# Fitting a nanobody to a cupin, side chain by side chain

The target is a cupin domain-containing protein from Chloroflexota, and the binder is a 113-residue nanobody. Every structure and binding outcome here is a computational prediction, not a measurement.

Target sequence: MEPIFLTDWRQFVVFSIEGPHPKVLIETDTLKSVIVGLESGQQIPPHPAPTAVYHFLDGSGWMIVDEKRFPVQAGTTIVVPQGVQRGVEAKSKLSFLGTHSGEKTSEDQQL

Starting nanobody: EVQLVESGGGVVQPGGSLRLSCVASRITFRDSNMAWYRQTPGNQRDWLATINQFGWKFYADSVKGRFTVSRDNAKNTVYLQMNSLRPEDTALYYCRDRDNDYWGQGTLVTVSS

Structure prediction before any mutation:
Amino acid sequence: MEPIFLTDWRQFVVFSIEGPHPKVLIETDTLKSVIVGLESGQQIPPHPAPTAVYHFLDGSGWMIVDEKRFPVQAGTTIVVPQGVQRGVEAKSKLSFLGTHSGEKTSEDQQL
Amino acid sequence: EVQLVESGGGVVQPGGSLRLSCVASRITFRDSNMAWYRQTPGNQRDWLATINQFGWKFYADSVKGRFTVSRDNAKNTVYLQMNSLRPEDTALYYCRDRDNDYWGQGTLVTVSS
Repeated sequence: MEPIFLTDWRQFVVFSIEGPHPKVLIETDTLKSVIVGLESGQQIPPHPAPTAVYHFLDGSGWMIVDEKRFPVQAGTTIVVPQGVQRGVEAKSKLSFLGTHSGEKTSEDQQL
Repeated sequence: EVQLVESGGGVVQPGGSLRLSCVASRITFRDSNMAWYRQTPGNQRDWLATINQFGWKFYADSVKGRFTVSRDNAKNTVYLQMNSLRPEDTALYYCRDRDNDYWGQGTLVTVSS
């Protein structure tokens, strides 16, 4: 596998009114990492997933962890343990880098 | 190259239900970002629903509550369950791979008595 080299994440992220379109940086048996863009008002509904790190690149909104809402903005980092429900709600256009272990037990339960 | 084949269209009475299928080949389907559209003659394709590689589901306002998108990665298949069908839902229905911009041939749904 060749190195993946992004000088500017802004050239990689996709925003779409047809729903978020995650852009995969890497997906292996041991590691998955994506850049996600959400239009204002879009949501990622709460769902379980592997332990993941979320780093917010730009914009503002909320991270929903179980039933709690945490404000997020550019520079916010949150780690959500495996199995804990997590979702995202965009107030403005919102971008984040999400990374988790490559293991999954369900095809619909990542990030 | 990707091939997408829609099926499950047909003629149904108003208030009825249909389940459309889209079978994908030659891709790693679990990584695919899939969507459904419909088109009537002389009009552009209208987006209906999206299910991405993470199972996140999104719907156009016109179909929320009536249509449900789902996927079965073991069968390389995405589904559109259409309930409470109306004559206005009569159209050619397409699935699309949004990452590679591939489209299927479409399956016709006709809602009439």

Numbering runs sequentially along each chain, without an antibody scheme. Residues belong to the nanobody unless marked as the target's.

The starting design sits against the target loop running from S16 to P22. Framework residues Y37 and W47, T50 in CDR2 and R96 in CDR3 gather around target E18, while N33, R98 and D99 meet target H21. In CDR2, F54 and W56 lie against target P22, L111 and nearby residues, and F58 rests on target G19 and P20.

Each step starts from the best design so far and is judged against it.

## CDR2 and CDR1 around the target's prolines

Step 1. What happens to binding in the Q53→N variant?

Prediction: It likely goes down. Q53 only grazes target P22 and V24, yet with the shorter asparagine the nanobody has no reliable placement. Such light contacts don't explain the loss. Q53 stays.

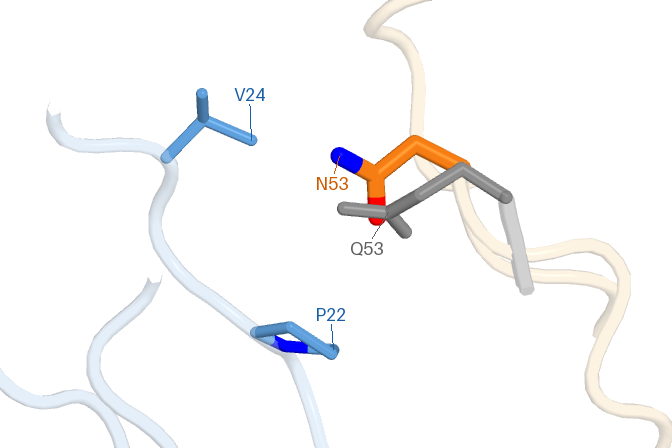
Q53→N near target P22 and V24, with the old side chain gray, the new one orange and target residues blue. The close-ups each come from a single predicted structure, whose polar contacts are dashed; a bond that most other predictions lack is treated as absent in the text.

Step 2. Does F58→Y enhance affinity over the best design so far?

Prediction: Yes, enhanced. Tyrosine keeps the ring against target G19 and P20 and adds a hydrogen bond to the backbone of target Q43. Its hydroxyl plausibly accounts for the gain, even though W56 loses a hydrogen bond to the backbone of target L111. Y58 is carried forward.

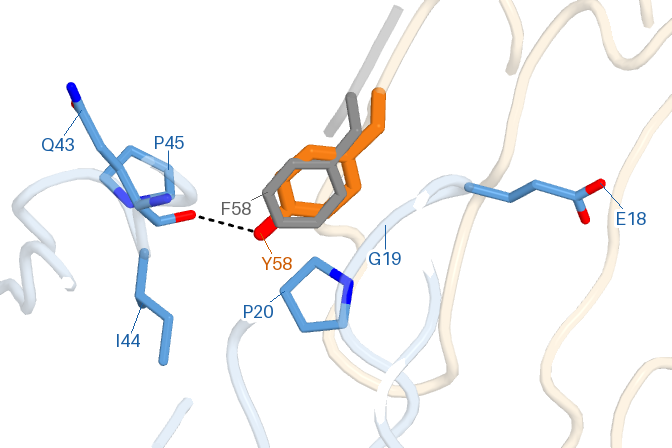
F58→Y with target G19, P20 and Q43.

Step 3. Is N33→V likely to harm binding?

Prediction: No, likely neutral. Valine leans on target H21 just as asparagine does, so this contact seems not to need a polar group. Elsewhere, W56 picks up target H47, and the salt bridge to target E18 passes from R96 to R98. The change is set aside.

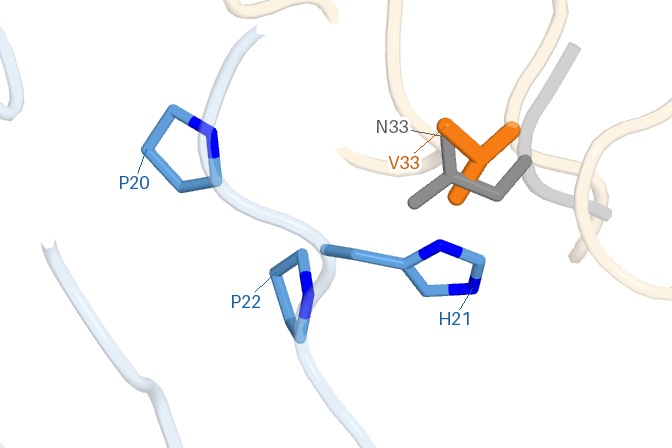
N33→V beside target P20, H21 and P22.

## Along the body of CDR2

Step 4. Put plainly, does W56→F help or harm binding?

Prediction: It harms, badly. Tryptophan spans target P22, I44 and L111, and with phenylalanine no dependable complex emerges. The smaller ring probably cannot cover this nonpolar patch. W56 stays.

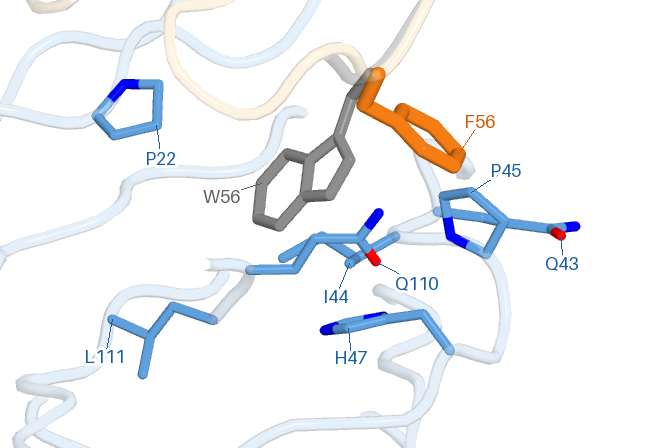
W56→F overlaid on the earlier design's pose, with target P22, I44 and L111.

Step 5. What does T50→F do to binding?

Prediction: It likely drops sharply. T50 hydrogen-bonds to the backbone of target E18, whereas the variant has no convincing bound position. Phenylalanine lacks the hydroxyl and may be too bulky so close to the target's main chain. T50 stays.

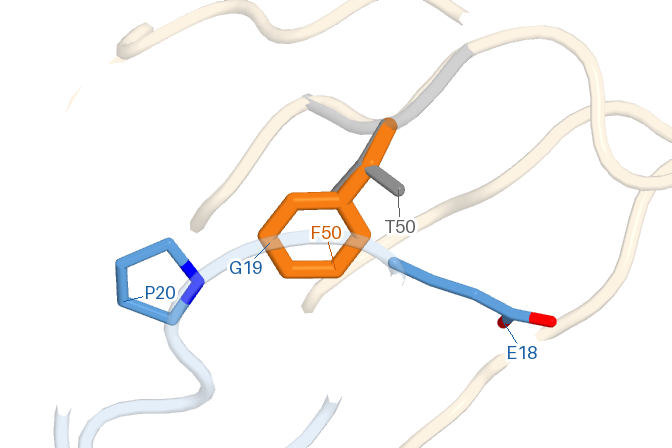
T50→F overlaid on the earlier design's pose, with target E18, G19 and P20.

Step 6. Does the W56→Q variant show higher affinity?

Prediction: No, much lower. The model cannot place this variant with confidence. Glutamine can donate a hydrogen bond, as tryptophan can, but offers no broad face to target P22, I44 and L111. Both replacements suggest that the large ring system is what counts, and W56 is kept.

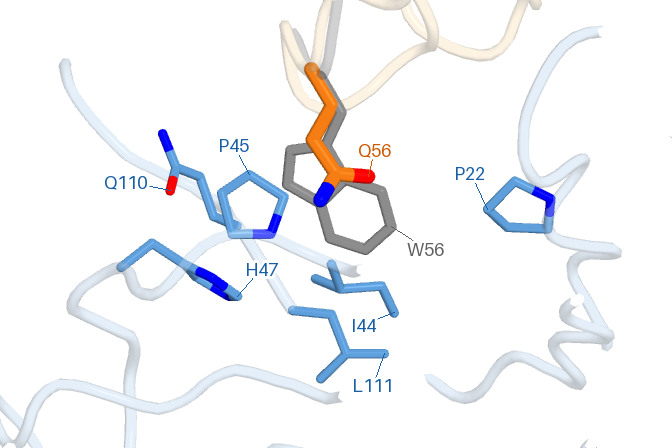
W56→Q overlaid on the earlier design's pose, near target P22, I44 and L111.

Step 7. Is Y58→I likely to hurt binding?

Prediction: Yes, likely very harmful. Y58 lies on target G19 and P20 and bonds to the backbone of target Q43; with isoleucine, the docking becomes uncertain. Flat rings stack well on glycine and proline, so a hydrophobic but branched side chain may be a poor substitute. Y58 stays.

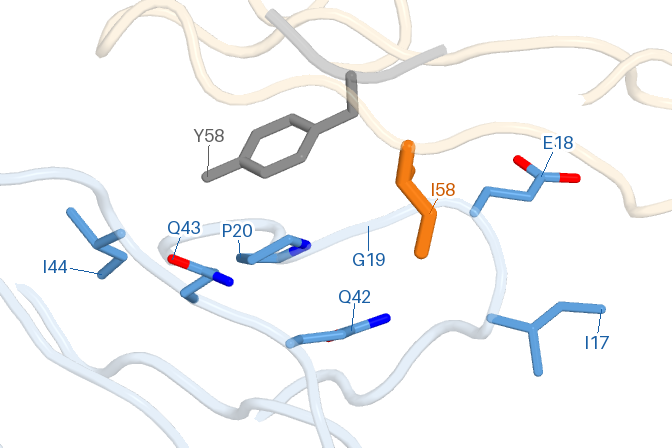
Y58→I with target G19, P20 and Q43.

Step 8. Does T50→N help or harm?

Prediction: It harms, severely. Asparagine could in principle replace threonine's hydrogen bond to the backbone of target E18, yet no trustworthy arrangement appears. With both a polar and a nonpolar replacement faring poorly, the site probably needs threonine's compact shape and hydroxyl placement. T50 is retained.

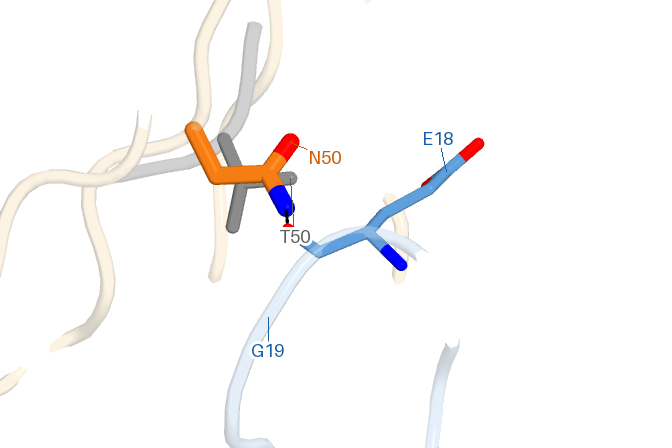
T50→N next to target E18 and G19.

Step 9. What happens to binding with N52→I?

Prediction: It likely goes up. Asparagine only brushes target P20 and P22, while isoleucine settles against target P22, whose nonpolar ring should suit a hydrocarbon partner. Neighbors adjust too: Q53 hydrogen-bonds to target K32, W56 reaches target H47, and R98 trades its bond to target S16 for one to the backbone of target P20. I52 is carried forward.

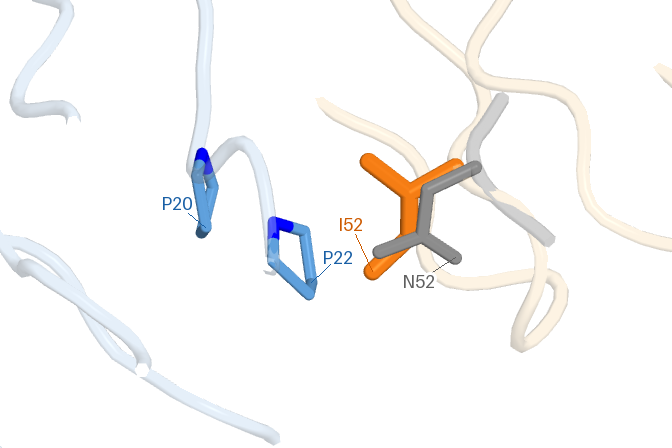
N52→I against target P20 and P22.

## Across the CDRs

Step 10. Does D101→N enhance affinity?

Prediction: No, comparable. Neither side chain at this CDR3 position keeps a lasting contact with the target, which may be why removing the charge matters little. D99 stops packing against target H21, at no evident cost. D101 stays.

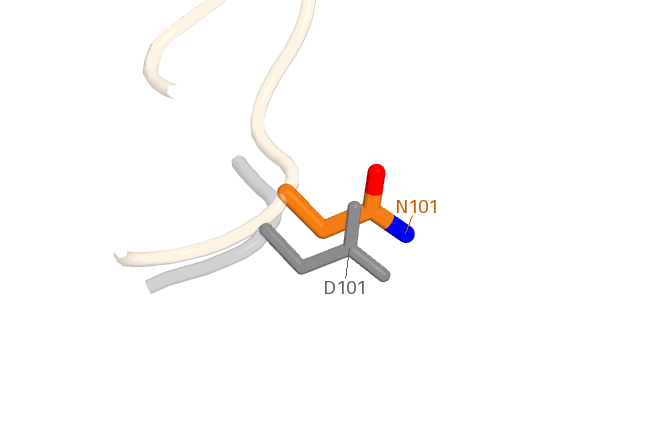
D101→N, with no target residue close enough to draw.

Step 11. Is D31→K likely to be harmful to binding?

Prediction: No, likely neutral. Lysine turns a like-charge pairing with target E27 into a salt bridge. However, N33 and D99 lose their packing on target H21, and Q53 loses its bond to target K32. Those losses may cancel the benefit, so D31 remains.

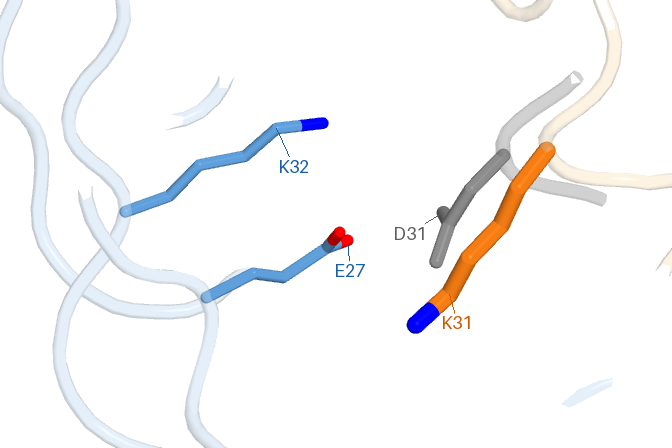
D31→K near target E27 and K32.

Step 12. In plain terms, does Y58→S help or harm?

Prediction: It harms, greatly. The variant finds no secure position on the target. Serine keeps a hydroxyl, but is probably too short to reach target Q43 and has no ring to cover target G19 and P20. Y58 stays.

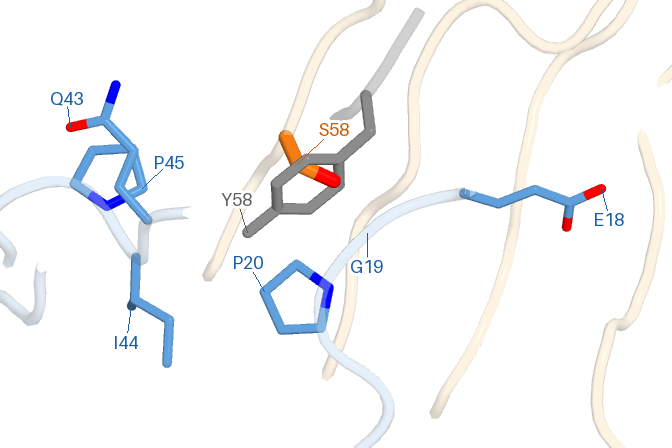
Y58→S with target G19, P20 and Q43.

Step 13. What happens to binding when N33→V and K57→I are made together?

Prediction: It likely goes up. V33 takes over the packing on target H21, and position 57 has no steady target contact before or after. W47 gains a hydrogen bond to the backbone of target E18. Q53 leaves target K32 to rest on target P22 and bond to its backbone, while R98 loses its bond to the backbone of target P20.

N33→V was neutral alone, but that was before I52 arrived, and K57→I is never tried alone, so neither can claim the credit. Both are carried forward.

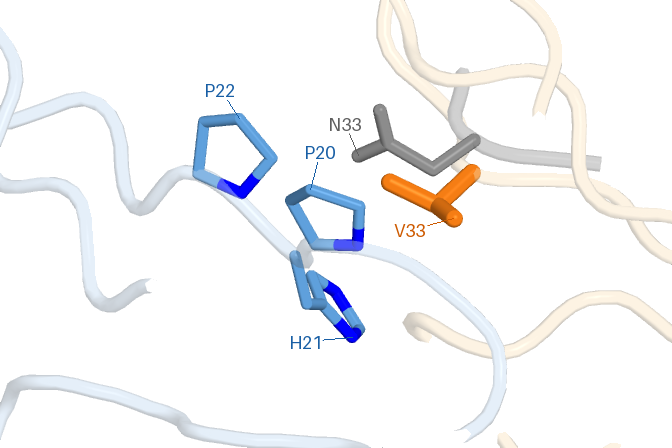
N33→V beside target P20, H21 and P22.

Step 14. On this updated design, does D101→N raise affinity?

Prediction: No, comparable again. Position 101 still has no stable partner on the target, and the other contacts hold. Its charge appears unimportant in either setting, and D101 stays.

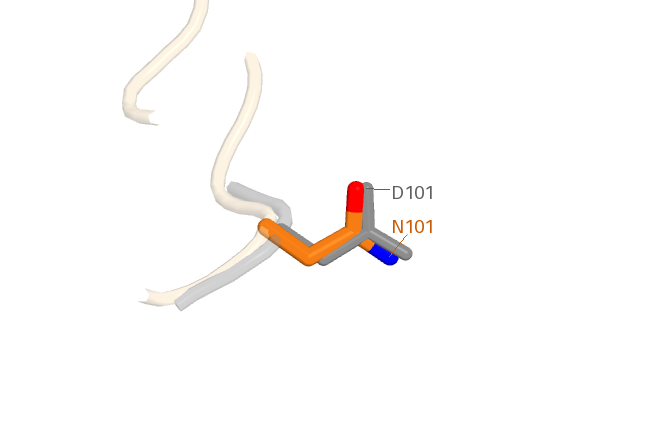
D101→N, with no target residue within drawing range.

Step 15. Is F29→V likely to harm binding?

Prediction: No, likely beneficial. Neither residue engages the target consistently, so the effect looks indirect. R30 gains a hydrogen bond to the backbone of target T105, and framework R71 forms a salt bridge with target D108. The smaller side chain may let CDR1 and its surroundings resettle toward the target's C-terminal tail. V29 is carried forward.

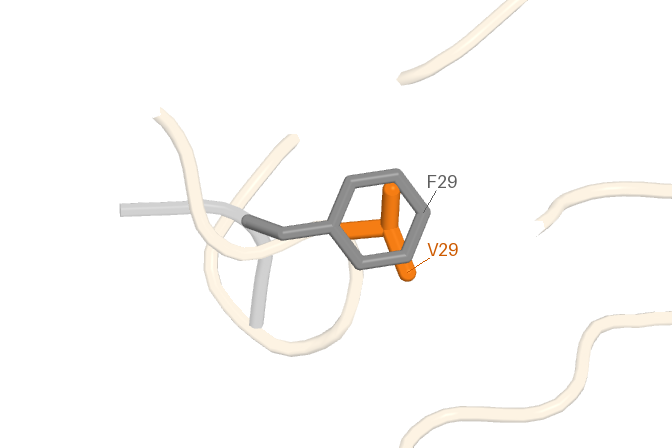
F29→V, with no target residue near enough to show.

Step 16. Does Y58→R help or harm binding?

Prediction: It harms, heavily. Arginine is long and can donate hydrogen bonds, yet the modelled complex becomes unreliable. A flexible, charged chain probably cannot reproduce tyrosine's fit across target G19, P20 and Q43. Only the aromatic residues have worked here, and Y58 stays.

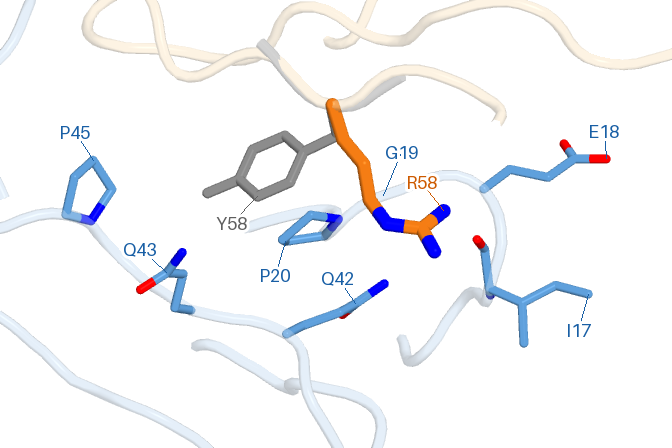
Y58→R overlaid on the earlier design's pose, with target G19, P20 and Q43.

## CDR3 and the tip of CDR2

Step 17. What happens to binding in the D99→N variant?

Prediction: It likely stays put. Aspartate hydrogen-bonds to target H21, while asparagine only skims it. That bond apparently contributes little, though D99 is kept.

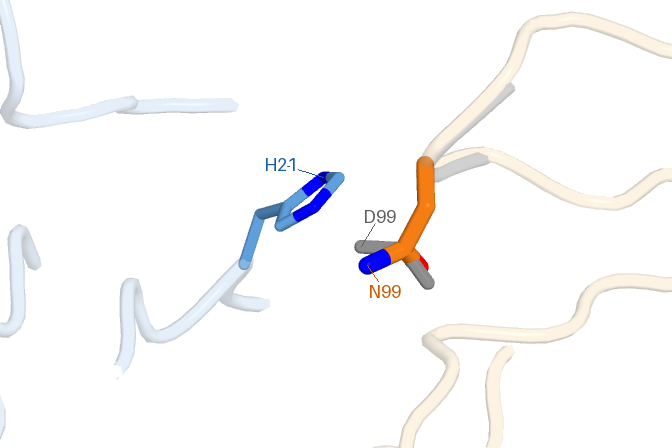
D99→N next to target H21.

Step 18. Does F54→V enhance affinity?

Prediction: No, diminished. Phenylalanine bridges target P22, K32 and V34 on one hand and the tail residues Q109, Q110 and L111 on the other. Valine holds only the tail, suggesting that the ring's reach matters. F54 stays.

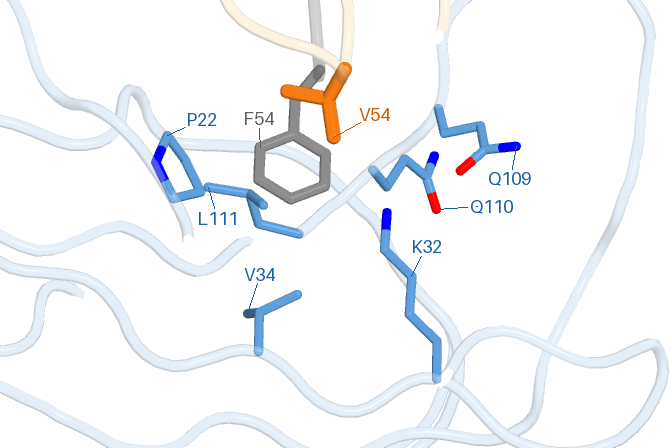
F54→V among target P22, K32, V34 and Q109 to L111.

Step 19. Is G55→R likely to hurt binding?

Prediction: Yes, likely very harmful. Glycine lightly touches target D108, and arginine merely brushes target E107, forming no salt bridge. R30 loses its bond to target T105, F54 slips off target V34, and D31 moves away from target E27. The turn between F54 and W56 may need glycine's backbone freedom or tiny size. G55 stays.

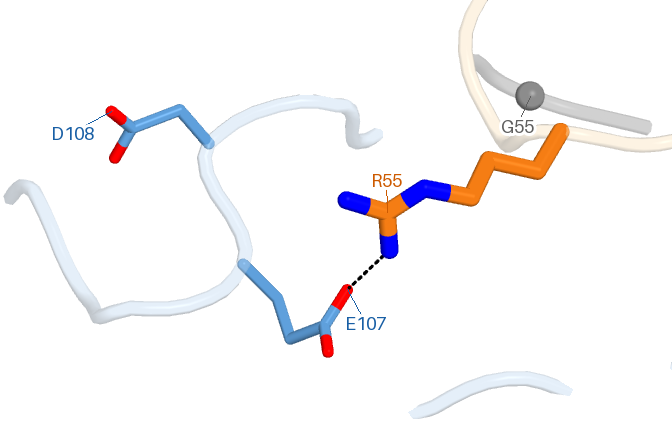
G55→R near target E107 and D108.

## The assembled interface

The best design overall comes from step 15 and carries F29→V, N33→V, N52→I, K57→I and F58→Y. It is predicted to bind far better than the starting nanobody, with a confidently modelled interface.

Final nanobody: EVQLVESGGGVVQPGGSLRLSCVASRITVRDSVMAWYRQTPGNQRDWLATIIQFGWIYYADSVKGRFTVSRDNAKNTVYLQMNSLRPEDTALYYCRDRDNDYWGQGTLVTVSS

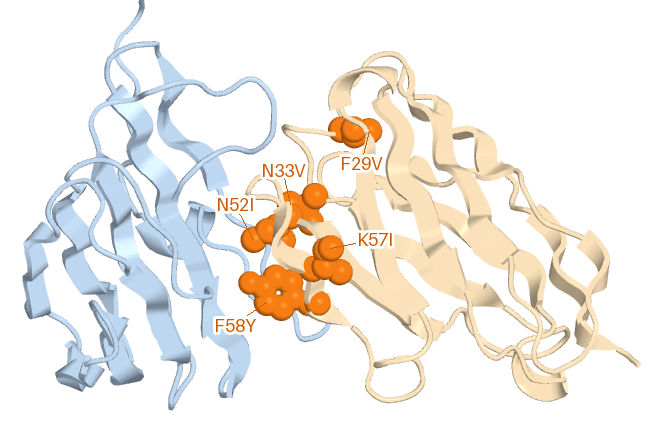
The final complex, with the target pale blue, the nanobody pale orange and side chains that differ from the start as orange spheres.

## What this target wants

The predictions favor a binder whose CDR2 presents broad aromatic faces: F54 between target P22, V34 and the tail, W56 against target I44, P45, H47 and L111, and Y58 over target G19 and P20, bonding to the backbone of target Q43. They also favor nonpolar I52 and the longer amide of Q53 at target P22, compact T50 at the backbone of target E18, and glycine at 55.

Y37, W47 and R96 surround target E18 in the final model, and R98 bonds to the same loop, though none is tested by substitution. Valine at 29 seems to help R30 and R71 reach the tail. V33 and I57 are supported only as a pair.

The models argue against shrinking or removing the CDR2 rings, enlarging 50, shortening 53 or putting arginine at 55. Charge changes at 31, 99 and 101 bring no predicted gain, even when a new salt bridge forms, so a close fit to the target's proline-containing loop looks like the better investment.